# Nanobody mutations at the surface of a DUF5753 domain-containing protein

The target was a DUF5753 domain-containing protein from Umezawaea, possibly a single domain of it: MFVSDTTVHMNAYMHVPPRAQVGYALTEDDQVEISVGERSRVLDLFDGVTLVFEEHSLEQVVEIMTEALAELRAQRG

The starting nanobody, numbered sequentially along its chain, was: QVQLQESGGGLVQAGGSLRLSCAASGSSGKIWSTDWDRQAPGKQRELVATISHLGITNYADSVKGRFTISRDNAKNTVYLQMNSLKPEDTAVYYCNAFAGESLRTAKDYWGQGTQVTVSS

Folding the sequences together gives this model.
Amino acid sequence: MFVSDTTVHMNAYMHVPPRAQVGYALTEDDQVEISVGERSRVLDLFDGVTLVFEEHSLEQVVEIMTEALAELRAQRG
Amino acid sequence: QVQLQESGGGLVQAGGSLRLSCAASGSSGKIWSTDWDRQAPGKQRELVATISHLGITNYADSVKGRFTISRDNAKNTVYLQMNSLKPEDTAVYYCNAFAGESLRTAKDYWGQGTQVTVSS
Repeated sequence: MFVSDTTVHMNAYMHVPPRAQVGYALTEDDQVEISVGERSRVLDLFDGVTLVFEEHSLEQVVEIMTEALAELRAQRG
Repeated sequence: QVQLQESGGGLVQAGGSLRLSCAASGSSGKIWSTDWDRQAPGKQRELVATISHLGITNYADSVKGRFTISRDNAKNTVYLQMNSLKPEDTAVYYCNAFAGESLRTAKDYWGQGTQVTVSS
């Protein structure tokens, strides 16, 4: 029995504006969801993107973001 | 479910000060941000000030430099310090909390409002 492997390619490019809300919640199995976006009072919901990370993946993202922020600040002087 | 109770409103002369309080109680979800809105008779409700759970604040242009939003996490209470009050600040002030287990599923909760009246 052959099972076809269908790969979904997703390229998401999102501008996170200065006033975007950022938050997190712990999930089952030692994961965390990180949400970025804006609340919608009209729809009574959060309009944004949520990423779920395992601890190791989260650790890598934290390191890269810390480095990126430091570089950004150094370039501005 | 989050319940919000505003207090501290009243009558004050122009140039005076008031401090509003918004005490939160109820379900254990996180409060991701707390806002103060106001609505004067015959006018649309407007955002006055907001504070995020990280302590980031923002203000309407009409109140910048006069109003300060702050939070006491131990008391689950958000304050609005209103200085240099003007008759134009007369309104019912409403507390709003954007709260839930996650930011993705959070919802708005509103208090019943407290009247602020600034006389000439």

All structures and effects on binding described here came from computational prediction, and none from experiment.

## The CDR3 loop

The first round made the mutation S102R in the binder's CDR3, which was computed to be unfavorable. Neither the starting design nor the mutant could be placed reliably on the target, so no contact explained the difference.

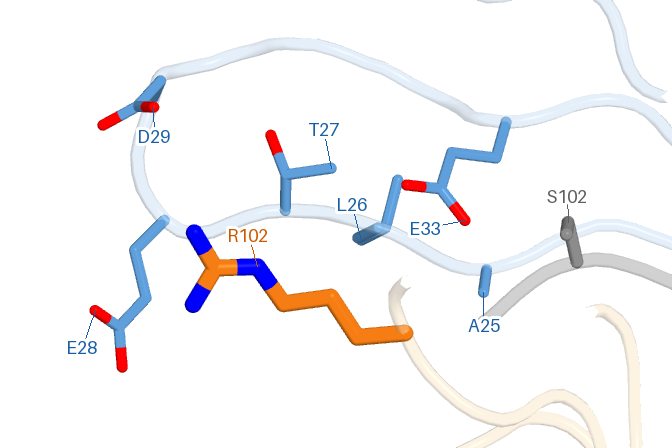
S102R near target Ala25, Glu28 and Glu33, with the old binder laid onto the new pose; in the close-ups the old side chain is gray, the new one orange and target residues blue. Each close-up shows one of several predicted models, with close polar atoms joined by dashes; the text follows the consensus of the predictions, so the two can differ.

Round 2 combined L103F, A106P and D108N in the same loop, and the set was predicted to be harmful. It introduced an aromatic ring, a backbone constraint and a neutral amide at once. With the binding mode still uncertain, none could be singled out.

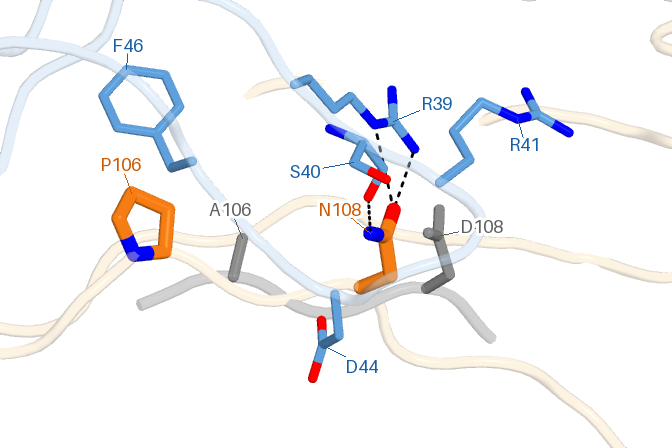
D108N and A106P with target Arg39, Arg41, Asp44 and Phe46.

R104G, in round 3, was computed to be unfavorable. Glycine removed a positive charge and allowed more backbone freedom, but there was no dependable model of the complex to show which mattered.

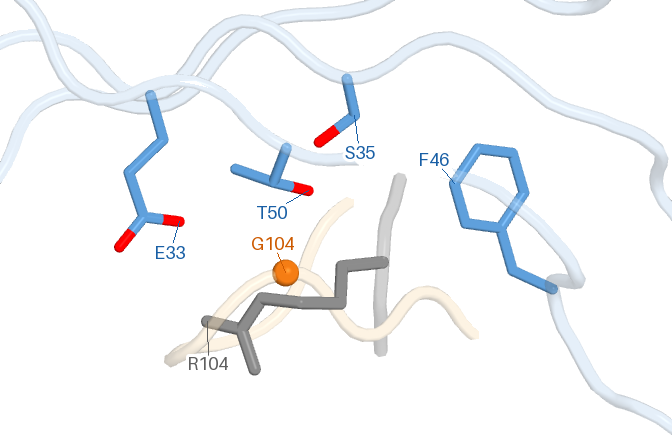
R104G with target Glu33, Ser35, Phe46 and Thr50.

In round 4, S33T in CDR1 accompanied F98W and L103R in CDR3, and together they were predicted to be harmful. All three enlarged a side chain, but the binder's position remained unresolved and the cause unknown.

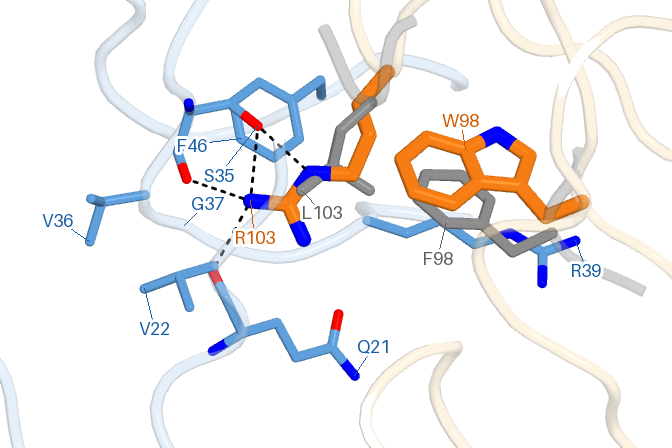
L103R and F98W with target Gln21, Val22, Arg39 and Phe46.

Round 5 tested R104H, with an unfavorable computed result. Histidine is shorter than arginine and mostly uncharged, though again no reliable contacts linked that chemistry to the outcome. The starting sequence remained the best design so far.

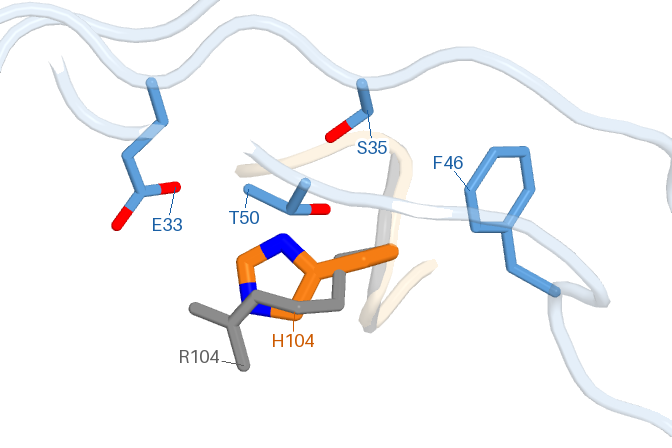
R104H with target Glu33, Ser35, Phe46 and Thr50.

The mutation in round 6, D108T, was predicted to be helpful and was carried forward. A well-defined complex appeared for the first time. The binder's Thr108 hydrogen-bonded to target Arg39 and Asp44, rested against Arg39, and made a backbone hydrogen bond to Asp44.

The original aspartate may have been repelled by target Asp44, whereas a neutral hydroxyl can both donate and accept hydrogen bonds. Asparagine had also removed the charge in round 2, without benefit, but its companion mutations obscured that comparison.

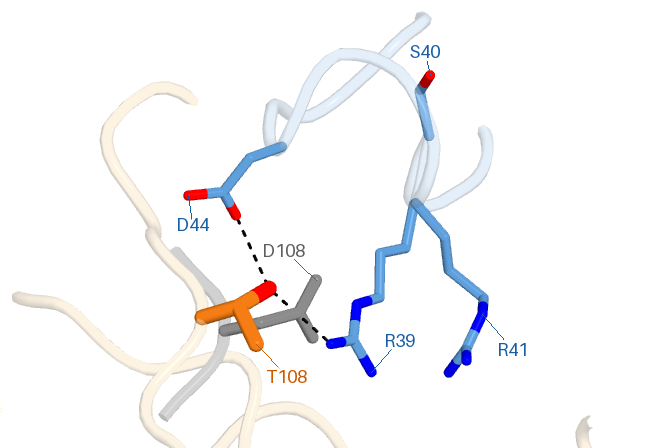
D108T with target Arg39, Ser40, Arg41 and Asp44.

## Contacts around target Arg19, Gln21 and Glu33

Round 7 brought together S33T, H53N in CDR2 and R104P, a combination predicted to be harmless but no improvement, so it was not retained. The binder's Thr33 kept the serine's hydrogen bond to target Gln21. Asn53 also bonded to Gln21, where histidine had only grazed target Val22.

In CDR3, Arg104 had formed a salt bridge with target Glu33 and lain against Thr50. Proline merely brushed target Ser35, Phe46 and Thr50, and the binder's Ser102 lost its own bond to Glu33. A gain in CDR2 may have offset these losses.

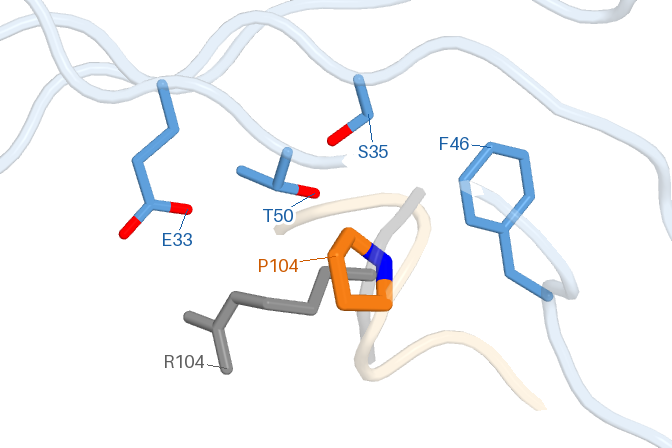
R104P with target Glu33, Ser35, Phe46 and Thr50.

S33N, L54G and R104K followed in round 8 and were computed to be unfavorable. The binder's Asn33 still bonded to target Gln21, while Gly54 gave up leucine's light contact with target Val22. Lys104 preserved the salt bridge to target Glu33 but not the packing on Thr50, and the binder's Ser102 again lost its bond to Glu33.

New packing of binder Lys30 on target Tyr24, and of binder Leu103 on target Gly23, evidently did not compensate. Keeping the charge at position 104 was not enough for this combination, although any of the mutations could have been responsible.

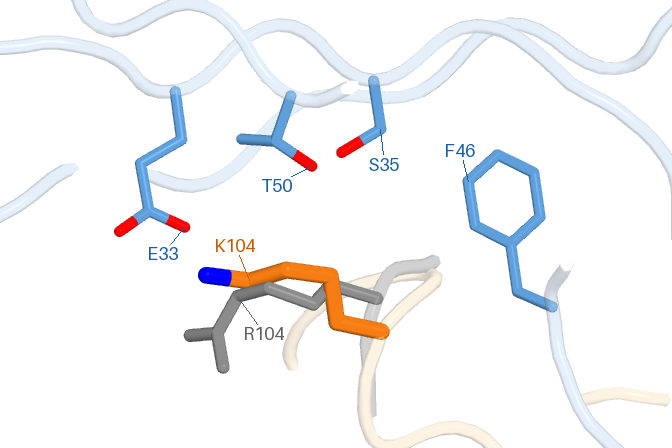
R104K with target Glu33, Ser35, Phe46 and Thr50.

Round 9 joined S33T with T57I and N58D in CDR2. The prediction was favorable, and all three entered the best design so far. The binder's Thr33 maintained the bond to target Gln21. Position 57, previously without a stable contact, now made a backbone hydrogen bond to target Arg19, while Asp58 touched Arg19 more lightly than asparagine had.

Because the new bond involved the backbone, isoleucine may have acted by positioning the loop. Aspartate placed a complementary charge near the arginine but formed no salt bridge in this model. The credit could not be divided among the mutations.

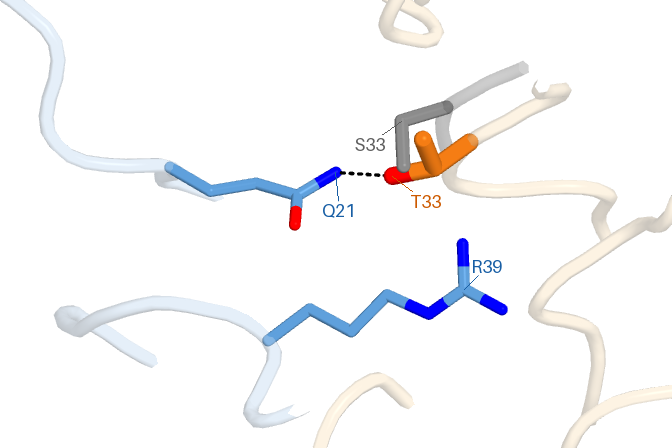
S33T with target Gln21 and Arg39.

For round 10 the mutations were S52H in CDR2 and T108G in CDR3, a pair predicted to be harmful. His52 packed against target Gln21, which serine had scarcely reached. Gly108, however, lost threonine's hydrogen bonds to target Arg39 and Asp44 and stayed only loosely in touch with them.

Elsewhere, binder Trp32 and His53 lost their bonds to target Gln21 and Val22, respectively, and binder Leu47 left target Arg41. Binder Asp58 gained a salt bridge to target Arg19, and Leu103 packed on target Gly23. Removing the threonine was a plausible cause of the decline, but crowding by His52 could not be excluded.

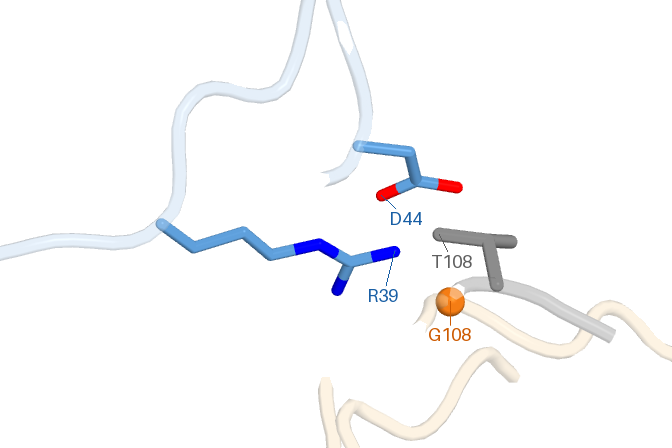
T108G with target Arg39 and Asp44.

S52N alone, in round 11, was computed to be neutral and was set aside. Like serine, the asparagine made only marginal contact with target Gln21. Target Arg19 exchanged its backbone bond with binder Ile57 for a salt bridge with binder Asp58, apparently an even trade.

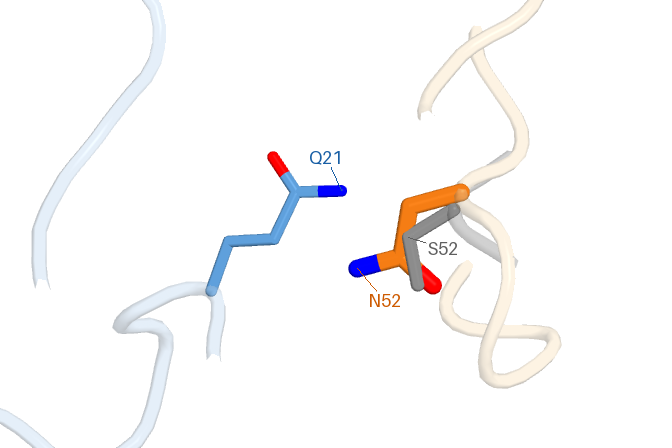
S52N with target Gln21.

Round 12 paired H53T with L103N and gave an unfavorable prediction. The binder's His53 had bonded to the backbone of target Val22, whereas the shorter threonine held no lasting contact. Leu103 had packed across target Gln21, Val22, Ser35 and Phe46, and asparagine replaced this with a backbone bond to target Glu33.

Binder Trp32 lost its backbone bond to target Gln21, instead packing on Gln21 and Tyr24 and bonding to the Tyr24 backbone. Binder Phe98 left target Leu45, and Ser102 lost its bond to target Glu33. A polar amide probably suited this partly hydrophobic patch less well than leucine, though H53T may have contributed.

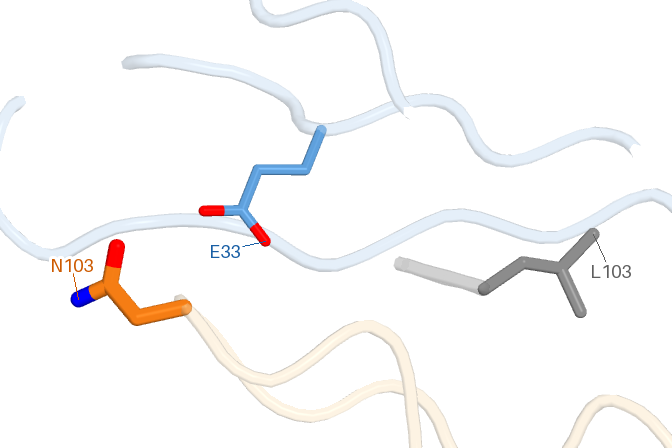
L103N with target Glu33, the old binder laid onto the new pose.

## The surface around target Asp44 and Phe46

A106R, the CDR3 mutation of round 13, was predicted to be very harmful. The binder's Ala106 had lain at the edge of target Asp44, so a positive charge might have seemed complementary. With arginine, however, the complex could no longer be modelled reliably. The long side chain may not have fitted, but no contacts were available to confirm this.

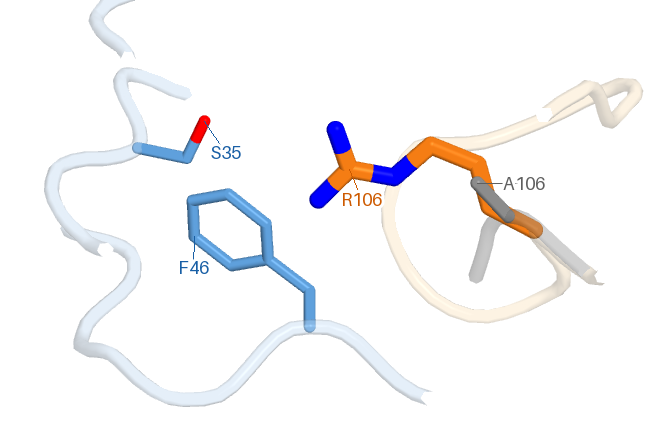
A106R with target Ser35 and Phe46.

Round 14 introduced F98R, also in CDR3, and the computed effect was strongly unfavorable. The phenylalanine had packed against target Arg39, Leu45 and Phe46. Arginine retained only the Arg39 contact and brought its positive charge close to target Arg41.

The disturbance extended into CDR1, where binder Asp35 lost its salt bridge to target Arg39, and Trp32 and Thr33 lost their bonds to target Gln21. Thr33 packed on Gln21 instead, while binder Lys30 and Trp32 picked up contacts with target Tyr24. Lost hydrophobic packing and charge repulsion together offered a likely explanation.

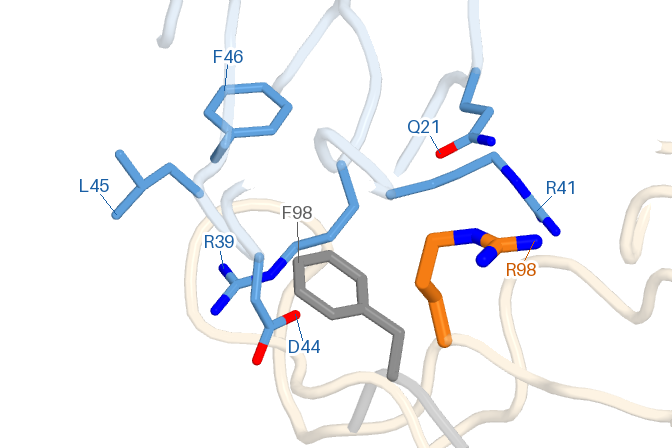
F98R with target Arg39, Arg41, Leu45 and Phe46.

## Polar side chains of CDR2 and CDR1

In round 15, S52N and H53N were together predicted to be helpful, and both were kept. The binder's Asn52 remained at the margin of target Gln21. Asn53 preserved histidine's bond to the target Val22 backbone and added one to Gln21, against which binder Leu54 now also packed.

Since S52N alone had been neutral on the same background, H53N was the likely source of the gain, perhaps with help from its neighbor. An amide carries both a donor and an acceptor, which may have let it engage both target residues.

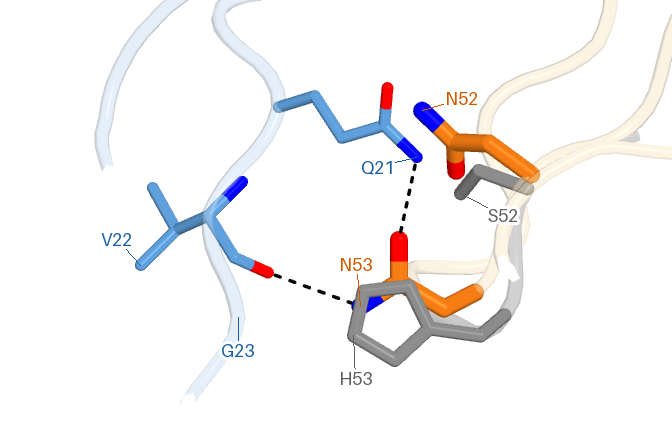
H53N and S52N with target Gln21, Val22 and Gly23.

Round 16 tested D35S in CDR1, which was predicted to be harmless but offered no gain and was not adopted. The binder's Asp35 had formed salt bridges with target Arg39 and Arg41, whereas serine made only a hydrogen bond to Arg39. A new salt bridge between binder Asp58 and target Arg19 may have made up the difference.

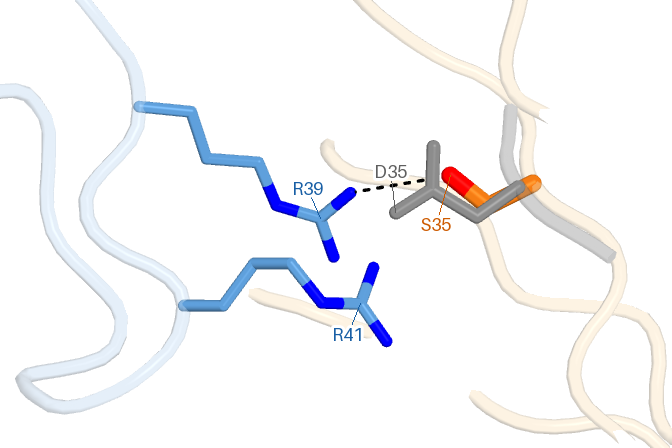
D35S with target Arg39 and Arg41.

## The assembled interface

The best design overall came from round 15 and carried S33T, S52N, H53N, T57I, N58D and D108T. It was computed to be far more favorable than the start and had a well-defined interface.

Its sequence was: QVQLQESGGGLVQAGGSLRLSCAASGSSGKIWTTDWDRQAPGKQRELVATINNLGIIDYADSVKGRFTISRDNAKNTVYLQMNSLKPEDTAVYYCNAFAGESLRTAKTYWGQGTQVTVSS

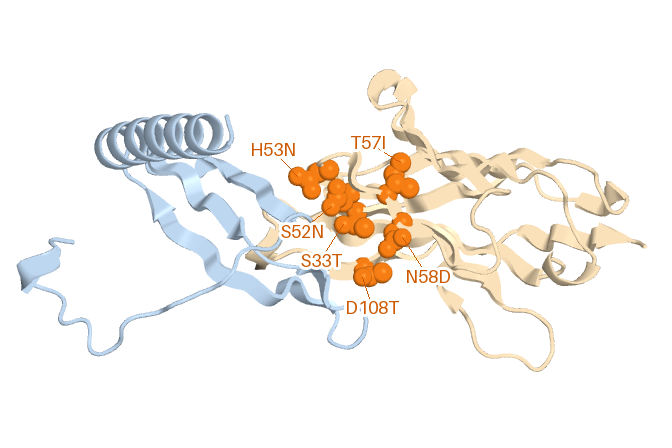
The whole final complex, with the target pale blue, the binder pale orange and side chains that differ from the start as orange spheres.

The predictions favored a small, neutral hydrogen-bonding residue at binder position 108, where threonine engaged target Arg39 and Asp44. They also favored aromatic Phe98 against target Arg39, Leu45 and Phe46 and, less directly, hydrophobic Leu103 across target Gln21, Val22, Ser35 and Phe46.

Around target Gln21 and Val22, the preferred binder offered hydrogen bonds from Asn53, Thr33 and the Trp32 backbone, with packing from Leu54. Target Arg19 was met by binder Ile56 and the Ile57 backbone. Target Arg39 and Arg41 were served by acidic or polar partners, namely binder Asp35, Asp37 and Asn96, although serine sufficed at position 35. Binder Arg104 and Ser102 complemented target Glu33, but losing those contacts was tolerated in one combination.

The clearest choices to avoid were arginine at binder positions 98 and 106. The predictions also disfavored the original aspartate at 108 and, more tentatively because they came in combinations, glycine at 108 or 54, threonine at 53 and asparagine at 103.